Substitutions in an antibody Fv against a Rhodococcus DUF7572 protein

The target is a DUF7572 domain-containing protein from an unclassified Rhodococcus, possibly one domain of it.

Target sequence: MPTATLIEESMSWWQPGTNLYRLSKPLDGHEWIAISVPQNAYDSDATVHPSTAYGASVADHDGNGLVPLRRYPDLTHAETLLAIGYEVTDGTYS

Starting Fv, numbered sequentially along each chain: VH: EVKLLESGPGLVQPSQTLSLTCTVSGFSDPLSSASWVRQPPGKGLEWIAAIYRYGKTEYNSALKSRLSINRDTSKSQVFLKMNSLQTEDTAIYFCTRKDLEESYIYWGPGTMVTVSS VL: DIQMTQSPPSLSASLGDKVTITCQASQDIERLLAWYQQKPGKAPRQLIRYASPLSLGTPSRFSGSGSGRDFSFSISNVASEDIASYYCLQSDNGYTFGAGTKLEIK

Nothing here is measured; all structures and binding effects are computational predictions.

Design 1. With K to R at VH position 98 and Y to F at VL position 50, binding is expected to increase over the starting design. VH R98 keeps lysine's salt bridges to target D74 and E79 and its hydrogen bond to the D74 backbone, and adds packing against D74. VL F50 still rests on target E79, L82 and A83 and now reaches L75, a largely nonpolar patch that may suit a ring without a hydroxyl. VH S103 and VL R49 also engage E79. This becomes the working design.

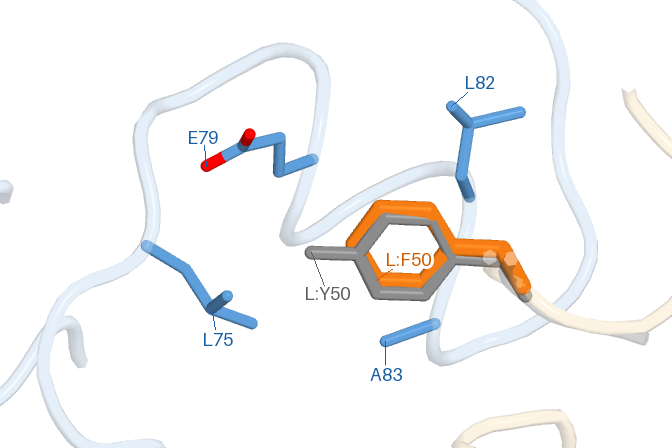
VL Y to F at position 50 beside target L75, E79, L82 and A83, with the old side chain gray, the new one orange and target residues blue. Each close-up shows one of several predicted models, with close polar atoms joined by dashes; the text goes by what most predictions agree on, which may be fewer bonds.

Design 2. The substitutions are S to K at VH position 103, E to V at VL position 30 and F to Y at VL position 50. The working design is predicted to be by far the better binder. The variant cannot be placed reliably on the target. Valine cannot reproduce VL E30's salt bridge to target R70 or its hydrogen bond to Y72, which may contribute.

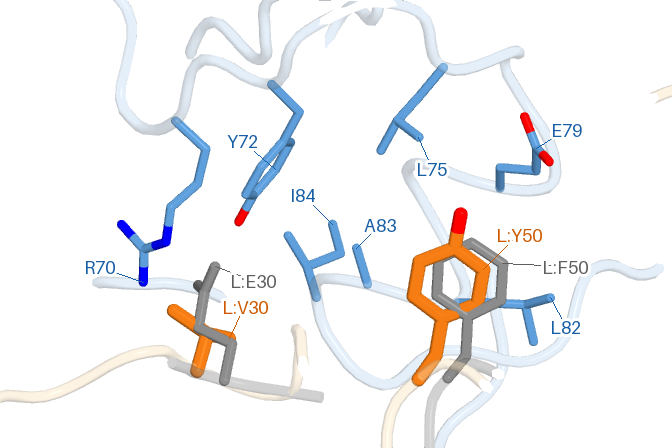
VL F to Y at position 50 and E to V at position 30, near target R70, Y72, L75 and E79.

Design 3. A variant with three VL substitutions, E to L at position 30, R to M at position 31 and F to Y at position 50, is a much weaker binder in prediction. VL L30 lies against target R70 and I84, exchanging polar bonds for packing. VL M31 keeps the backbone hydrogen bond to target A83 but leaves target M1, and VL Y50 gives up target L75. The bridge from VL R49 to target E79 also goes.

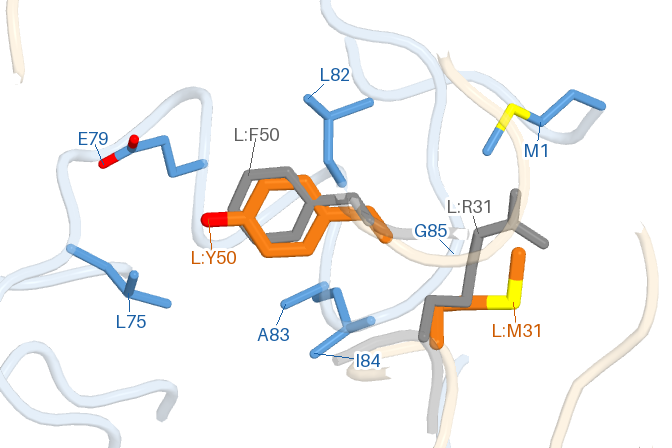
VL F to Y at position 50 and R to M at position 31, near target M1, L75, L82 and A83.

Design 4. Should VH take Y to L at position 52, Y to K at position 54 and S to R at position 103, predicted recognition deteriorates. VH L52 holds target P73 but not D74. VH K54 lies by target D43 and S44, leaving the P38 to A41 loop that the broad tyrosine ring covered. VH R103 only grazes target E79, where serine made a hydrogen bond, so opposite charge alone seems insufficient. The VH K56 bridge to target D45 and the VL R31 backbone bond to target A83 disappear too.

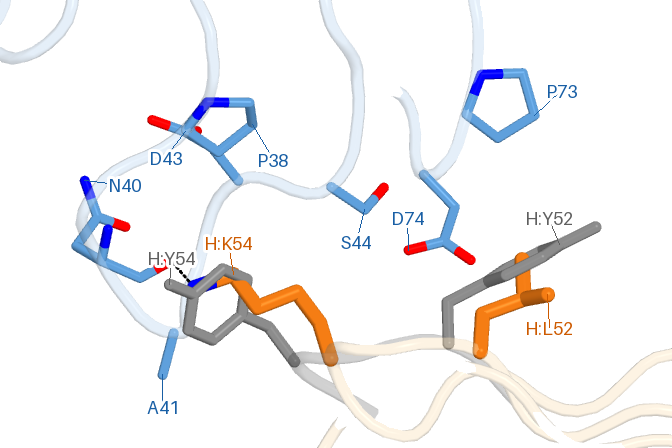
VH Y to K at position 54 and Y to L at position 52, near target P38, A41, D43, S44, P73 and D74.

Design 5. Following E to L at VL position 30 and F to Y at VL position 50, modelled binding is sharply reduced. As in design 3, leucine packs against target R70 and I84 without glutamate's polar bonds, and tyrosine misses target L75. VL R31 is unchanged here, so the earlier drop does not require the methionine. The shares of the other two substitutions remain unresolved.

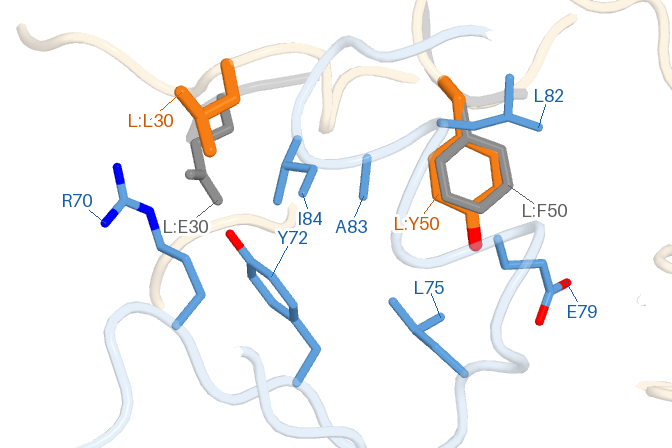
VL F to Y at position 50 and E to L at position 30, near target R70, Y72, L75 and I84.

Design 6. For Y to F at VH position 52 with R to Y at VL position 49, computed binding is much lower. VH F52 keeps target D74 but loses P73. At VL 49, a framework position, tyrosine merely brushes target L82 and cannot replace arginine's salt bridge to E79. Either loss may matter, although these modest changes do not fully explain so large a drop.

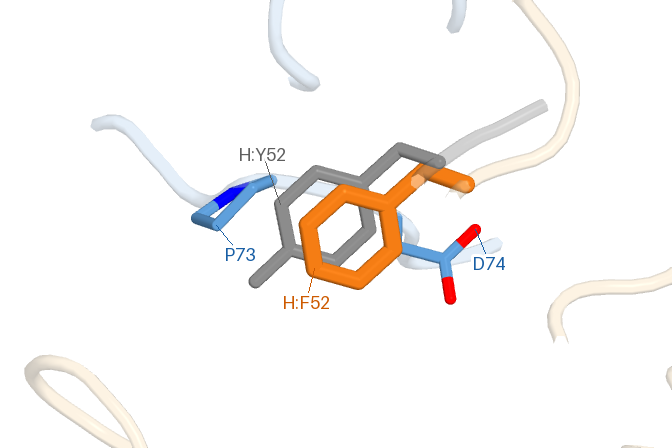
VH Y to F at position 52, beside target P73 and D74.

Design 7. Once L to N at VH position 100, R to M at VL position 31 and F to L at VL position 50 are made, binding is expected to fall steeply. No dependable complex emerges. VH L100 had only slight contact with target T76, whereas VL F50 covered L75, E79, L82 and A83. Losing that flat ring is one plausible cause.

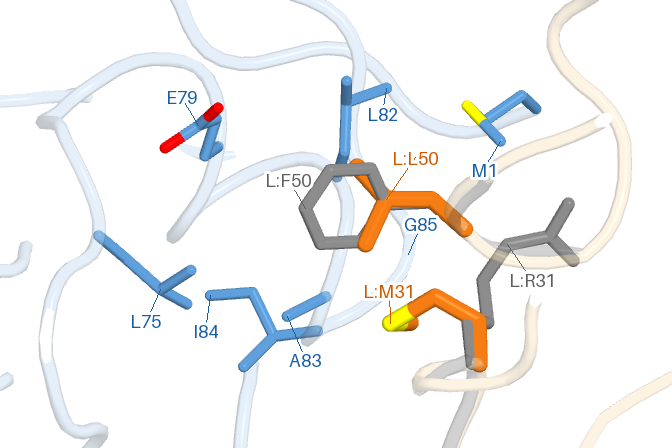
VL F to L at position 50 and R to M at position 31, overlaid on the earlier design's pose near target M1, L75, L82 and A83.

Design 8. This variant carries Y to A at VH position 52, E to P at VL position 30 and F to Y at VL position 50. Of the two, the working design is predicted to bind far better, and the variant's position on the target is uncertain. Alanine lacks the ring that covered target P73 and D74, while proline offers target R70 no charge and may constrain CDR-L1.

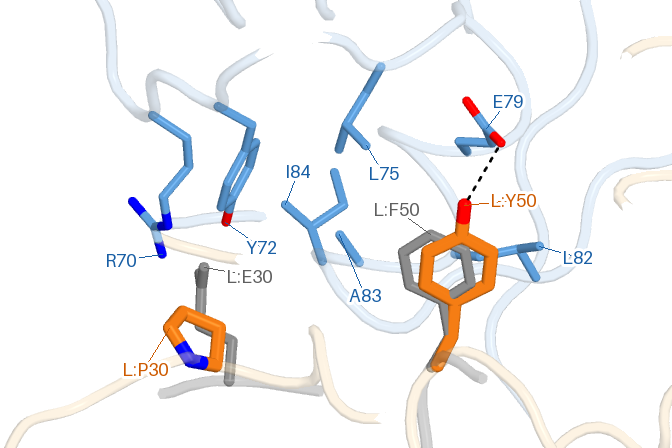
VL F to Y at position 50 and E to P at position 30, near target R70, Y72, L75 and E79.

Design 9. The variant with R to H at VH position 98 and F to Y at VL position 50 is modelled as a far weaker binder. It has no trustworthy binding geometry. Histidine is shorter than arginine and mostly uncharged at neutral pH, so it is probably a poor partner for target D74 and E79, though the VL substitution may share responsibility.

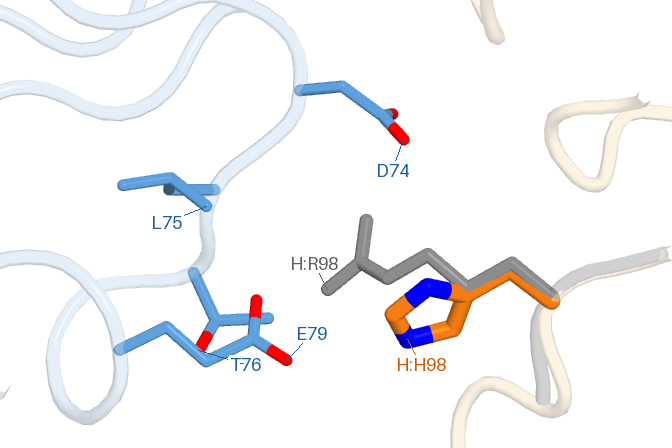
VH R to H at position 98, overlaid on the earlier design's pose near target D74, L75, T76 and E79.

Design 10. Should R to N at VH position 53 and F to H at VL position 50 be made, recognition is predicted to deteriorate greatly. Again no clear arrangement is found. VH R53 hardly contacts target D74, but asparagine removes a positive charge near that acid. Histidine puts a polar ring where phenylalanine met target L75, L82 and A83. Both could be unfavorable.

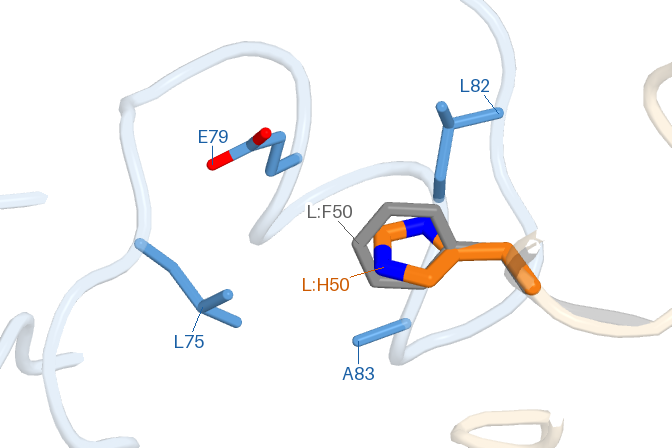
VL F to H at position 50, overlaid on the earlier design's pose near target L75, E79, L82 and A83.

Design 11. Following L to R at VH position 100, I to V at VH position 105 and R to F at VL position 31, predicted binding is enhanced. Where leucine just reached target T76, VH R100 packs against it and forms a salt bridge with D74. VL F31 keeps the backbone bond to target A83 and leaves M1 to spread over A83, I84 and G85. Neither residue at VH 105 makes lasting contact. VH R53 now bridges to target D74, and VH Y54 bonds to the target Q39 backbone. Added charge pairing and nonpolar packing may both help. All three substitutions enter the working design.

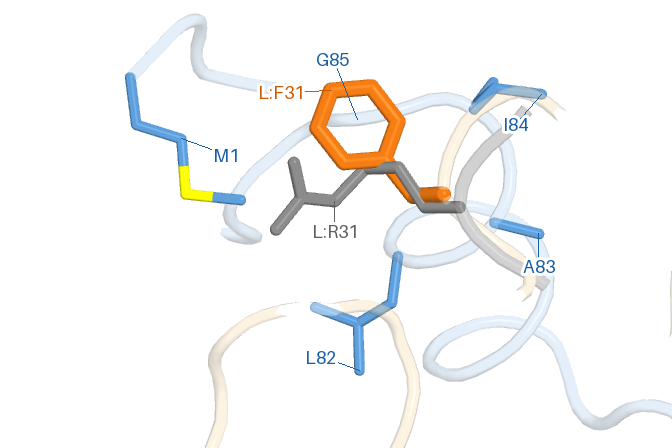
VL R to F at position 31, near target M1, L82, A83, I84 and G85.

Design 12. For S to P at VH position 33, L to Y at VL position 32 and D to G at VL position 92, expected binding is far lower. The model cannot settle on a complex. Proline lacks the hydroxyl with which VH S33 can bond to target D74, and tyrosine may be too bulky where VL L32 fits against target Y72 and A83. VL D92 had only marginal contact with Y72.

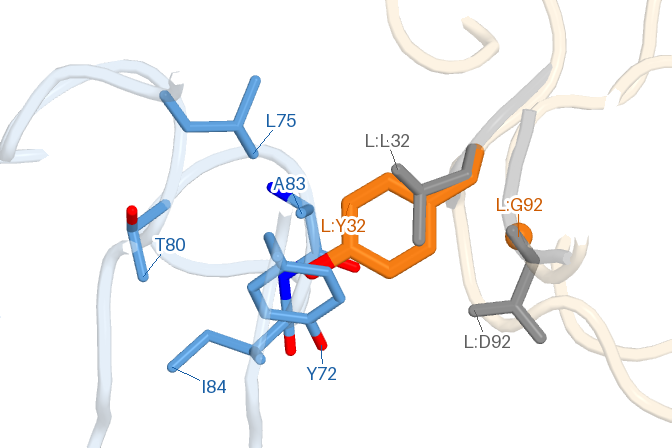
VL L to Y at position 32 and D to G at position 92, overlaid on the earlier design's pose near target Y72, L75 and A83.

Design 13. With Y to G at VH position 52, R to V at VH position 98 and R to V at VL position 49, binding is expected to decrease. Glycine loses target P73 and scarcely meets D74. Neither valine holds the target, so both arginines' salt bridges vanish, and the VH R53 bridge to target D74 goes too. VH R100 picks up the target D74 backbone bond and packs against E79, perhaps cushioning the loss.

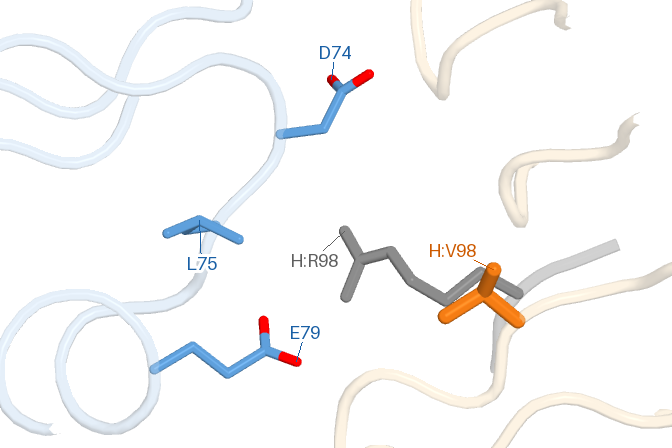
VH R to V at position 98, near target D74, L75 and E79.

Design 14. The VH substitutions are K to H at position 56 and S to R at position 103. The working design is much the better predicted binder. VH H56 rests on target S44 in place of lysine's salt bridge to D45. VH R103 makes no sustained contact, again failing to replace serine's bond to target E79. The VH R53 bridge and VH Y54 hydrogen bond are lost as well, suggesting a wider loosening of CDR-H2.

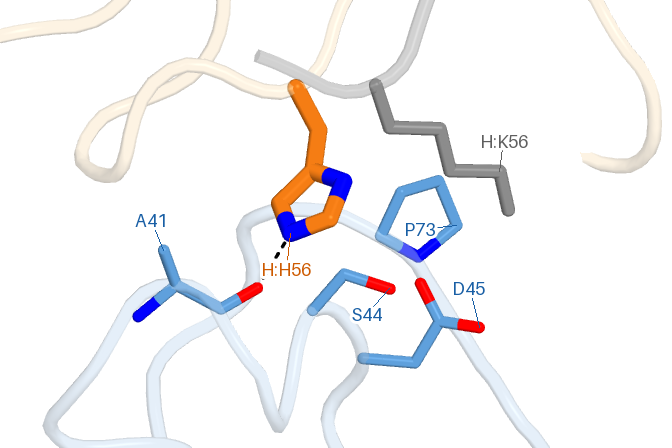
VH K to H at position 56, near target A41, S44, D45 and P73.

Design 15. The variant with R to K at VH position 98 and D to G at VL position 92 is a stronger predicted binder than the working design. VH K98 keeps the target D74 backbone bond and E79 salt bridge, but not the D74 bridge. VH R100 gains a hydrogen bond to the target L75 backbone, while VL R49 releases E79. Glycine gives up a faint contact with target Y72. The contacts do not clearly explain the gain, though lysine may suffice now that VH R53 and R100 pair with D74. Both substitutions are kept.

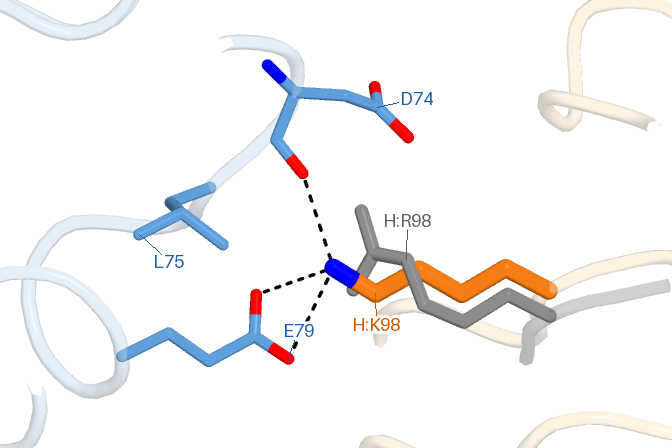
VH R to K at position 98, near target D74, L75 and E79.

Design 15 is the best overall, with a confidently modelled interface and far better predicted binding than the start. It carries VH R100 and V105 and VL F31, F50 and G92, with VH 98 back to lysine.

Final Fv: VH: EVKLLESGPGLVQPSQTLSLTCTVSGFSDPLSSASWVRQPPGKGLEWIAAIYRYGKTEYNSALKSRLSINRDTSKSQVFLKMNSLQTEDTAIYFCTRKDREESYVYWGPGTMVTVSS VL: DIQMTQSPPSLSASLGDKVTITCQASQDIEFLLAWYQQKPGKAPRQLIRFASPLSLGTPSRFSGSGSGRDFSFSISNVASEDIASYYCLQSGNGYTFGAGTKLEIK

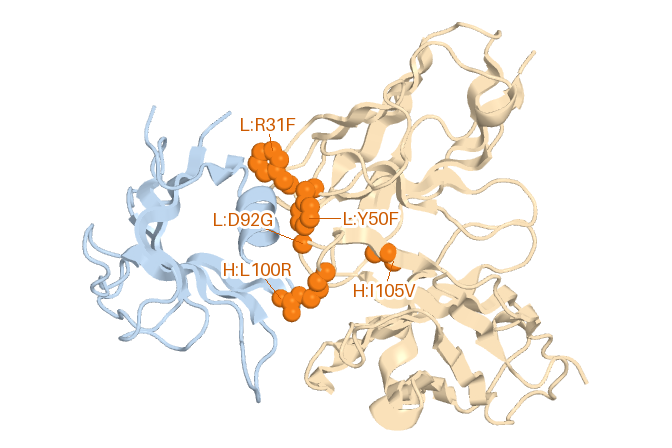
The whole final complex, with the target pale blue, the binder pale orange and side chains that differ from the start as orange spheres.

Substitutions always came in groups, so preferences at single positions are inferred. The predictions favor long, positive side chains facing the target's acids: VH R53 and R100 at D74, lysine or arginine at VH 98 for E79, and VH K56 at D45. Small hydroxyl-bearing residues complete this network, VH S33 at target D74 and VH S103 at E79. Target R70 and Y72 appear to want an acidic partner, VL E30.

The predictions also favor nonpolar cover on the target's L75 to G85 stretch, from phenylalanines at VL 31 and 50, with VL L32 against target Y72 and A83. Tyrosines suit VH 52, over target P73 and D74, and VH 54, by target A41 and S44. They argue against tyrosine, leucine or histidine at VL 50, nonpolar residues at VL 30, long basic residues at VH 103, replacing VH Y52, and removing the positive charge at VH 56 or 98.